The binder covered a mostly helical patch on the dTTP/UTP pyrophosphatase of Carboxydothermus hydrogenoformans, where two neighbouring aromatic side chains lay among acidic and basic residues. All structures and outcomes described here were computed, and none was measured in the laboratory.

Target sequence: MKIYLASKSPRRQELLKKIYSRFEIIPPEVKEEVYSLNPMELALTLSRQKAENVAAKIKEGVIIAADTVVAVEGKVLGKPRDEEEAYFMLKTLSGREHEVYTGVTLMELPQKREKSFVEVTKVWFYPLTDEEIKSYIDSREPFDKAGAYGIQGKGALFVAKIEGCYFNVVGLPVARLYRELREWGY

Starting minibinder, 89 residues: GKELEKEIRKYLEEFAEVASKIDPKYNLKFFMQALDYAQTDEDLVTFLQYLYEVMERRGGGKNKKIEEYLKEFKELLDELKELVKKRSQ

Folding the sequences together gives this model.
Amino acid sequence: MKIYLASKSPRRQELLKKIYSRFEIIPPEVKEEVYSLNPMELALTLSRQKAENVAAKIKEGVIIAADTVVAVEGKVLGKPRDEEEAYFMLKTLSGREHEVYTGVTLMELPQKREKSFVEVTKVWFYPLTDEEIKSYIDSREPFDKAGAYGIQGKGALFVAKIEGCYFNVVGLPVARLYRELREWGY
Amino acid sequence: GKELEKEIRKYLEEFAEVASKIDPKYNLKFFMQALDYAQTDEDLVTFLQYLYEVMERRGGGKNKKIEEYLKEFKELLDELKELVKKRSQ
Repeated sequence: MKIYLASKSPRRQELLKKIYSRFEIIPPEVKEEVYSLNPMELALTLSRQKAENVAAKIKEGVIIAADTVVAVEGKVLGKPRDEEEAYFMLKTLSGREHEVYTGVTLMELPQKREKSFVEVTKVWFYPLTDEEIKSYIDSREPFDKAGAYGIQGKGALFVAKIEGCYFNVVGLPVARLYRELREWGY
Repeated sequence: GKELEKEIRKYLEEFAEVASKIDPKYNLKFFMQALDYAQTDEDLVTFLQYLYEVMERRGGGKNKKIEEYLKEFKELLDELKELVKKRSQ
């Protein structure tokens, strides 16, 4: 059986190693073509689009795709395009809770058996000073991460607590993924 | 109140007029977004001060016209700071 990770994320690659010693990486080429902005539906839809893109490139095996969405009171925070956007996102997250949704899609070929789920983790930030925000932005860490932060890096210093799966916040809810794969016989 | 929000909106239009000359992305839509993210008037002032610093770092000293726009932005920012300070009384 061949395992394919449909992702460009180094973090997801490292996390998947907790389940499988060997797998192939195929970066998906996906455009957003969804009309719904619900964070749960978005994460699910984008993960499925990634799986479908990679499925067109292989003949058999199991594809694992994921997409992570950060939201505050239902409003999605994407990846900041510049320092100003990163500042806005971090001010929004400061001193309050937000949700991290990771949609995961499993697809088995040639059978085209498909399973998807969304894991949700609540995250609370300490109140952040402007100096902390500016310093973090200067580190450049925000710019490849939904919500302008990463829990594994310097952004760890902002997190007061979480409720749910830590690895979900990193980008792949490996414990639940492992359980779902076992249900499939993997 | 609503009257202070109206005055702040007028300032955001002036900030956009000046800042868009430095970089077109700093249009009125951008500044209205900044207002939506601010939890307090002081948050908005803090953001505008940060934006000034970013624009100065990117373009300060490189172009006389940019320096003039930066000066105009700073003057508007100082006026807004006084308006917000007056409100706290």

At the start, the binder's second and third helices set Phe30, Ala34, Tyr37 and Phe47 against the target's Phe88, with salt bridges around them. Each trial modified the incumbent, the best design up to that point. The binder residues discussed are all numbered below 60, and the target residues from 75 upward.

Trial 1 put asparagine in place of Lys25, valine in place of Phe30, arginine in place of Tyr37 and phenylalanine in place of Tyr50. Computed binding went down. The variant could not be positioned reliably. Losing Lys25's salt bridges to the target's Asp82 and Glu84, or two rings against Phe88, may have contributed.

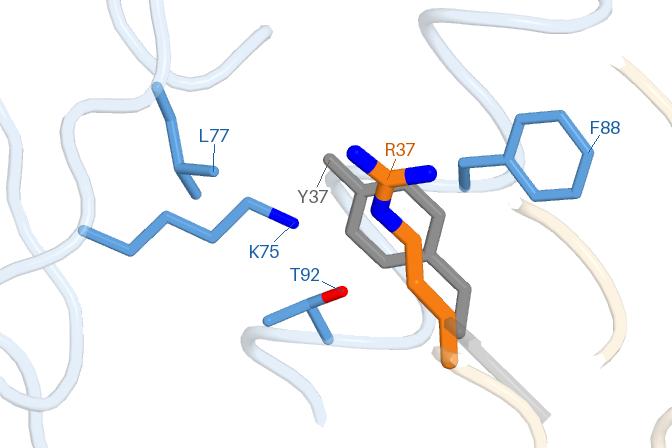
Arginine (orange) in place of Tyr37 (gray), overlaid on the earlier pose, with target Lys75, Leu77, Phe88 and Thr92 in blue. The close-ups each come from a single predicted structure, whose polar contacts are dashed; the discussion ignores those that don't recur across predictions.

With histidine in place of Tyr26 and asparagine in place of Tyr50, trial 2 weakened the modelled interaction. Tyr26 had hydrogen-bonded to the target's Glu84, and Tyr50 had lain against Tyr87 and Lys134. Shorter side chains might not reach these partners, although the new arrangement was uncertain.

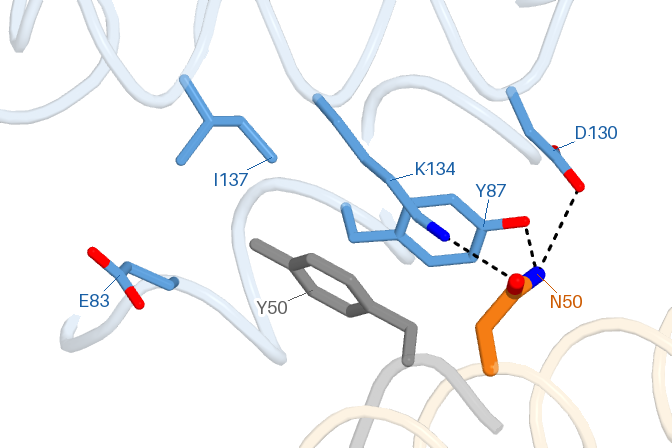
Asparagine in place of Tyr50, with target Glu83, Tyr87 and Lys134.

In trial 3, arginine in place of Ala34 and isoleucine in place of Glu53 lowered computed binding. No dependable complex emerged. Arginine may have crowded the target's Phe88, while isoleucine could not maintain the salt bridge to Lys134. The starting design remained the incumbent.

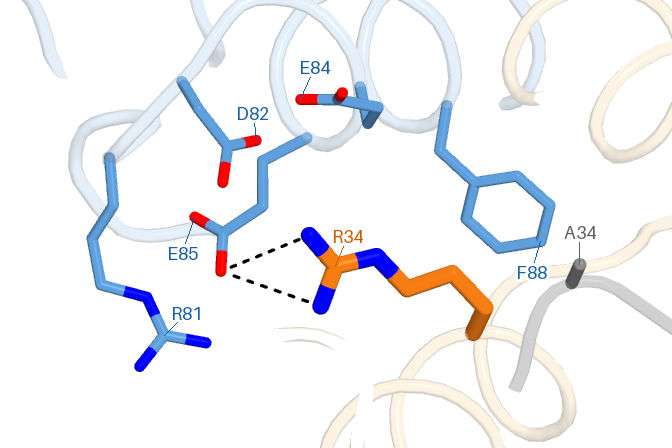
Arginine in place of Ala34, with target Arg81, Glu85 and Phe88.

Trial 4 introduced aspartate in place of both Thr46 and Glu53, and the modelled interaction became far stronger. Thr46 had rested on the target's Asp130, whereas Asp46 formed a salt bridge with Lys91 despite Asp130's nearby negative charge. Asp53 gave up the bridge to Lys134. Elsewhere, binder Asp36 paired with Lys75, and Tyr37 gained packing on Leu77 and a backbone hydrogen bond to Thr92, suggesting a better-seated second helix. Both substitutions were carried forward.

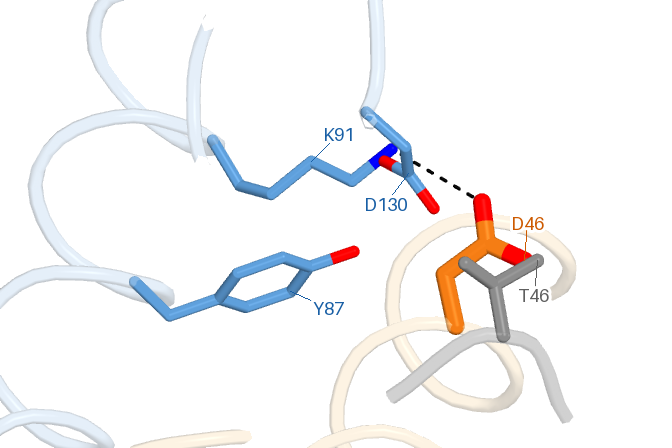
Aspartate in place of Thr46, with target Tyr87, Lys91 and Asp130.

Methionine in place of Phe47, alone in trial 5, raised computed binding greatly and was retained. This third-helix position kept the target's Tyr87 and Phe88 as partners but exchanged Glu84 for Lys91. Binder Phe30 gained contact with Phe88, and Tyr37 with Met89. A hydrophobic side chain slimmer than a ring probably let its neighbours settle closer.

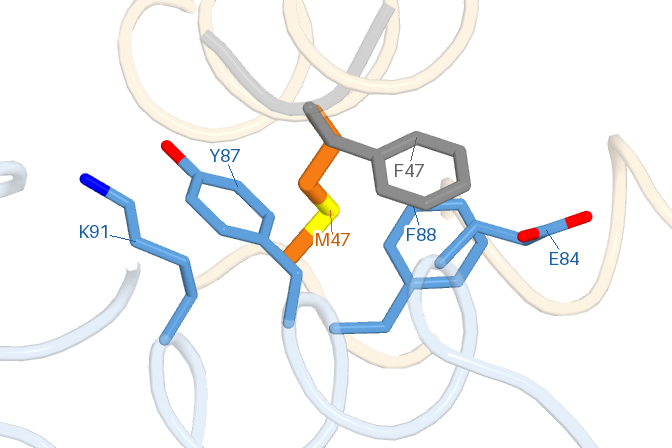
Methionine in place of Phe47, with target Glu84, Tyr87, Phe88 and Lys91.

Trial 6 combined lysine in place of Tyr26, serine in place of Phe30, leucine in place of Ala34 and glutamine in place of Asp53. Computed binding hardly moved, and the incumbent stayed. Ser30 lost the packing on the target's Glu84 and Phe88, and binder Lys25 lost its salt bridges. Perhaps in compensation, Lys26 paired with Glu84 and Gln53 hydrogen-bonded to Lys134, while Leu34 still covered Phe88.

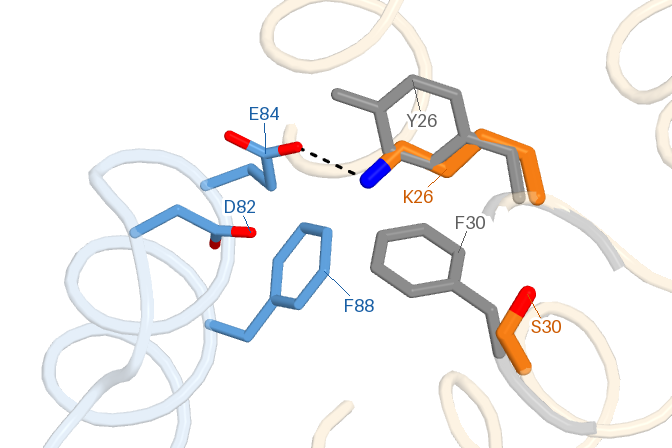
Lysine in place of Tyr26 and serine in place of Phe30, with target Asp82, Glu84 and Phe88.

Glutamate in place of Asp53 left the modelled interaction about as strong in trial 7 and was not adopted. The longer acid restored the salt bridge to the target's Lys134, but binder Asp36 lost its bridge to Lys75. This suggested that trial 4's gain had come mainly from position 46.

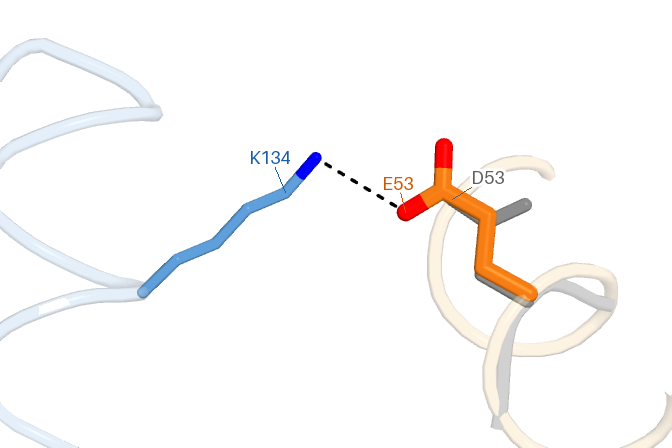
Glutamate in place of Asp53, with target Lys134.

Trial 8 used glutamate in place of both Gln33 and Asp53; computed binding fell steeply, and the pair was rejected. Gln33 had only grazed the target's Arg81 and Glu85, but Glu33 paired with Lys75, and the binder shifted. Although Glu53 reached Lys134 and new packing formed, binder Lys25 and Tyr26 lost their polar bonds to the Asp82 and Glu84 patch. Comparison with trial 7 implicated Glu33 in this particular background.

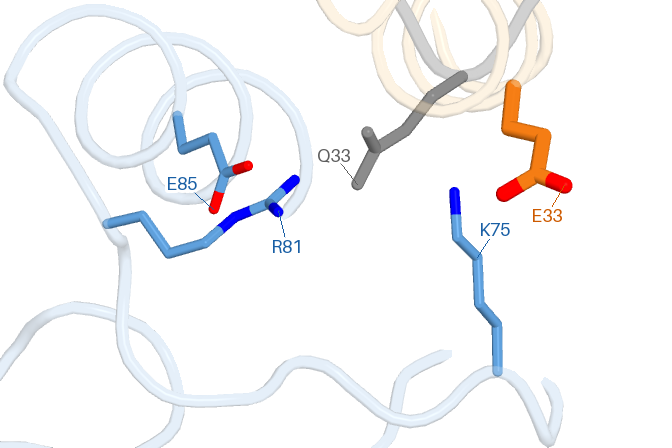
Glutamate in place of Gln33, with target Lys75, Arg81 and Glu85.

Trial 9 put glutamate in place of both Gln33 and Asp53, proline in place of Asp41 and valine in place of Leu51. The modelled interaction grew stronger, and all four entered the incumbent. This time Glu33 paired with the target's Arg81, despite nearby Glu85, while Glu53 bridged to Lys134. Val51 lay against Phe88, whereas leucine had met Glu84, and Pro41 made no lasting contact. Proline, valine or both evidently made the difference from trial 8, possibly by altering how the helices sat.

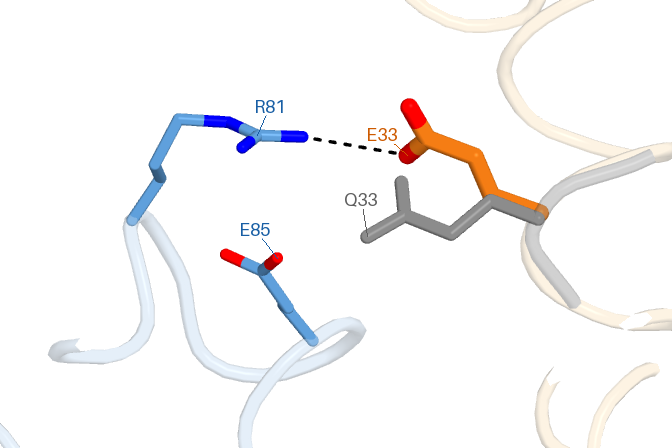
Glutamate in place of Gln33, with target Arg81 and Glu85.

In trial 10, glutamate in place of Asp36 and threonine in place of Val54 left computed binding level, and neither was kept. Glu36 preserved the bridge to the target's Lys75, and Thr54 touched Glu84 but no longer Glu83. Binder Arg58 gained a bridge to Glu84, perhaps offsetting Tyr50's lost hydrogen bond to Glu83.

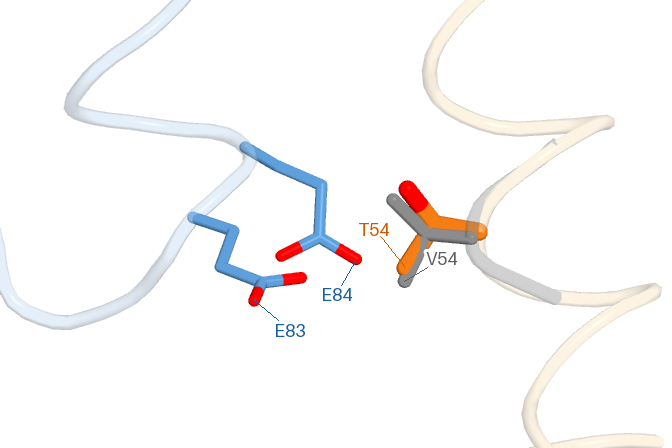
Threonine in place of Val54, with target Glu83 and Glu84.

Trial 11 brought glutamate in place of Lys25, valine in place of Ala34, isoleucine in place of Met47 and serine in place of Glu53. The modelled interaction became far weaker, so the incumbent stood. Val34 and Ile47 retained their packing partners, but salt bridges to the target's Asp82, Glu84, Lys134, Arg81 and Lys75 disappeared. Reversing the charge at position 25, beside two target acids, was a plausible cause, though it was not isolated.

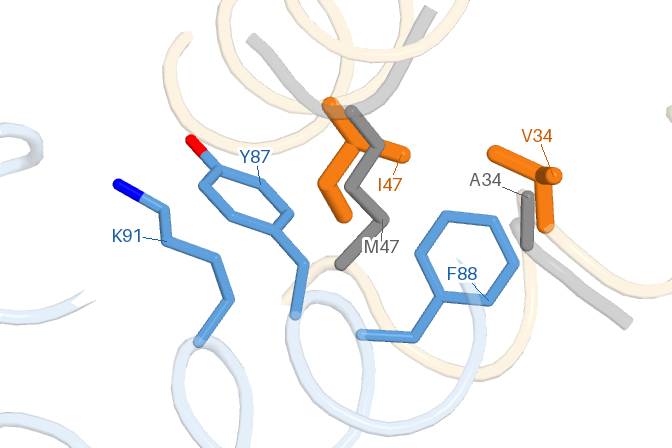
Isoleucine in place of Met47 and valine in place of Ala34, with target Tyr87, Phe88 and Lys91.

With alanine in place of Glu33 and glutamate in place of Arg57, trial 12 produced no appreciable change in computed binding and was set aside. The respective salt bridges to the target's Arg81 and Glu83 vanished, while binder Tyr26 and Val51 gained packing on Glu84. Those bridges appeared dispensable.

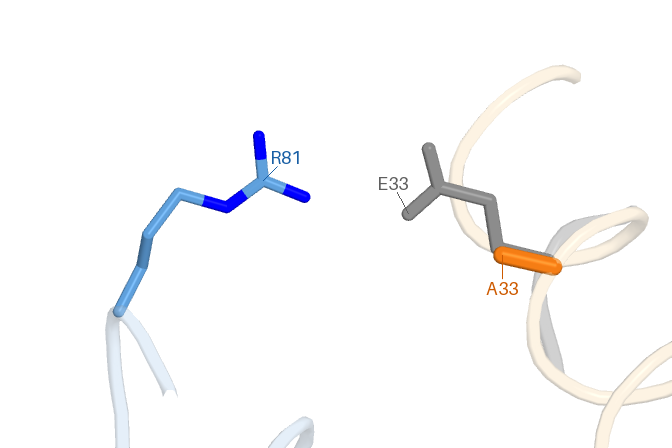
Alanine in place of Glu33, with target Arg81.

Trial 13 tested glutamine in place of Glu33 and histidine in place of Arg58. The modelled interaction held steady, and the incumbent remained. Gln33 traded the bridge to the target's Arg81 for a hydrogen bond to Glu85, and His58 only brushed Glu83. Relief of repulsion near Glu85 may have balanced the lost ion pairs.

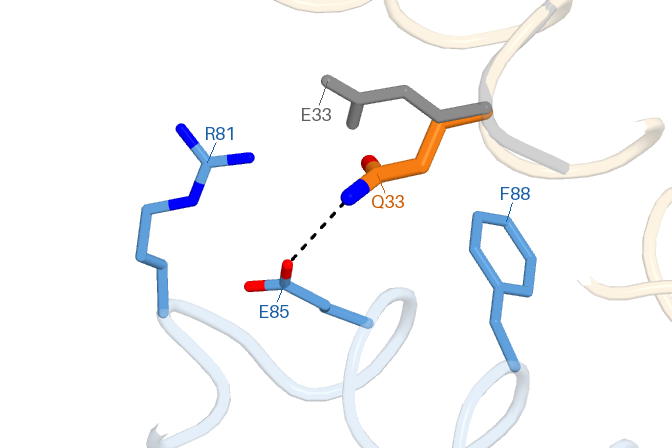
Glutamine in place of Glu33, with target Arg81, Glu85 and Phe88.

Arginine in place of Gln39, in trial 14, left computed binding much the same and was not retained. This loop glutamine had hydrogen-bonded to the target's Arg96 and the backbone of Lys91, Thr92 and Ser94. Of these bonds arginine kept only the last, and it brought positive charge near Arg96. The contacts did not explain this tolerance.

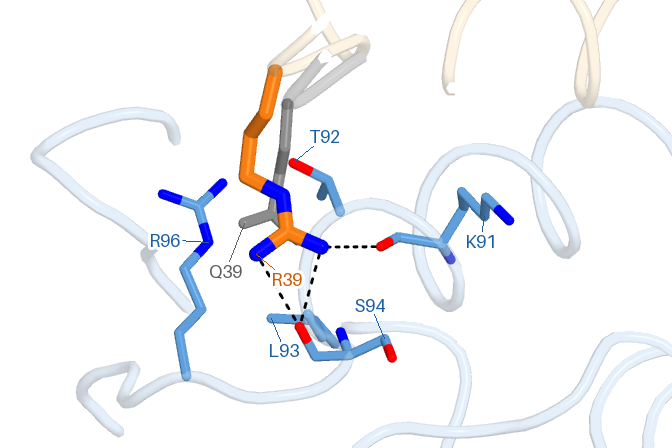
Arginine in place of Gln39, with target Thr92, Ser94 and Arg96.

Trial 15 put arginine in place of Val54, changing neither modelled strength appreciably nor the incumbent. Arg54 still lay against the target's Glu83 and Glu84 and added a salt bridge to Glu83. However, binder Tyr50, Arg57 and Arg58 lost their bonds to that acid, so the newcomer apparently just displaced existing partners.

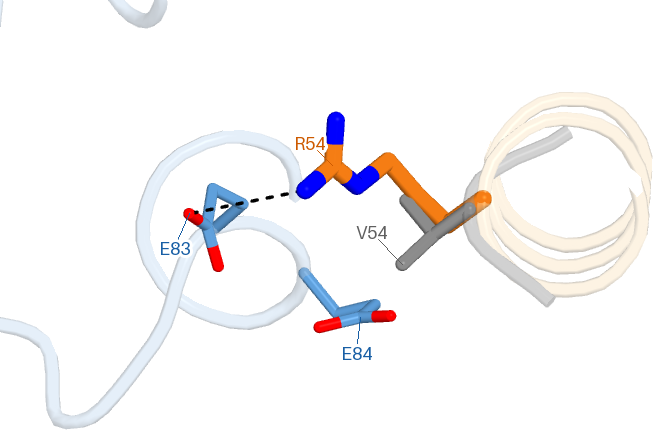
Arginine in place of Val54, with target Glu83 and Glu84.

Trial 16 combined leucine in place of Phe15, arginine in place of Gln39, isoleucine in place of Met47 and lysine in place of Arg58. Computed binding was essentially unchanged, and none was adopted. Position 15 had no stable target partner, Arg39 again approached Arg96, and Lys58 preserved the bridge to Glu83. Ile47 kept methionine's partners, making it an unlikely sole cause of the drop in trial 11.

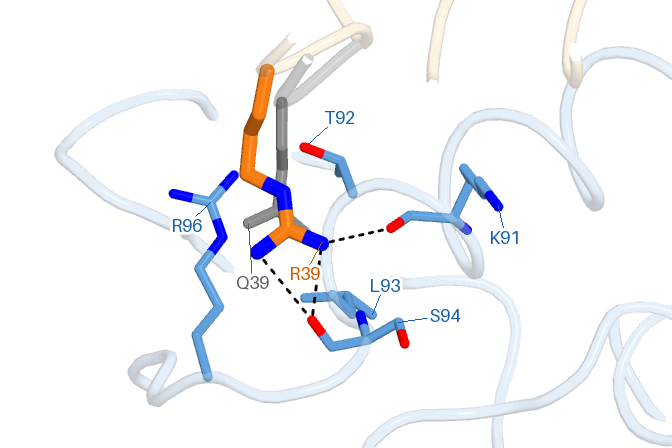
Arginine in place of Gln39, with target Lys91, Ser94 and Arg96.

In trial 17, phenylalanine in place of Asp46 gave a modelled interaction of similar strength and was not kept. The ring rested on the target's Asp130, abandoning the bridge to Lys91. New packing may have compensated, or that bridge may have mattered less than trial 4 suggested.

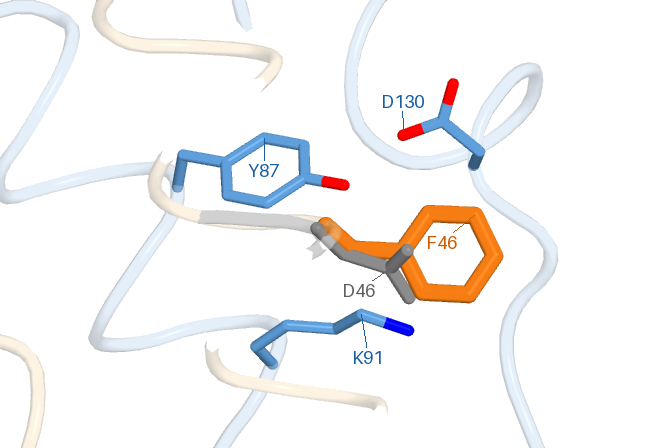
Phenylalanine in place of Asp46, with target Tyr87, Lys91 and Asp130.

The best design overall came from trial 9, with computed binding far above that of the start. It differed by Glu33, Pro41, Asp46, Met47 and Val51.

Final sequence: GKELEKEIRKYLEEFAEVASKIDPKYNLKFFMEALDYAQTPEDLVDMLQYVYEVMERRGGGKNKKIEEYLKEFKELLDELKELVKKRSQ

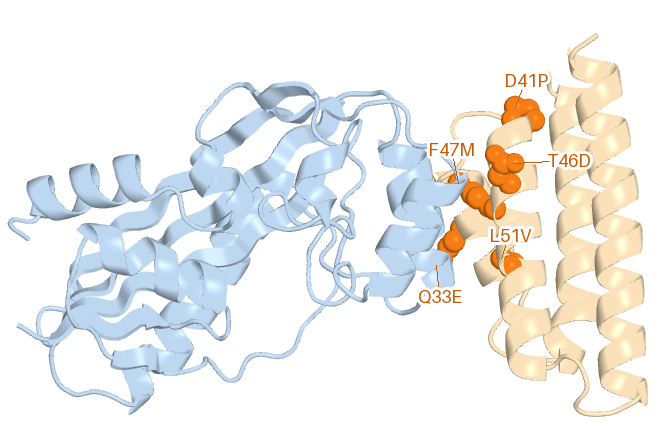
The final complex, with the target pale blue, the binder pale orange and side chains differing from the start as orange spheres.

The predictions favored hydrophobic cover over the target's Tyr87 and Phe88, supplied by binder Phe30, Ala34, Tyr37, Met47, Tyr50 and Val51. The clearest preference was for methionine over phenylalanine at position 47, where isoleucine also seemed tolerable. Around this core they favored complementary charge: a lysine in the loop at position 25 facing the target's Asp82 and Glu84, and acids at 36 and 46 facing Lys75 and Lys91, although phenylalanine served equally at 46. Positions 39, 53, 54, 57 and 58 accepted alternatives, and an added salt bridge did not by itself raise computed binding. An acid at 33 suited one background but not the one in which it paired with Lys75. On the evidence of combined substitutions, the changes to avoid were removing the loop's positive charge, putting arginine at 34, and replacing the tyrosines at 37 or 50 with polar, non-aromatic side chains.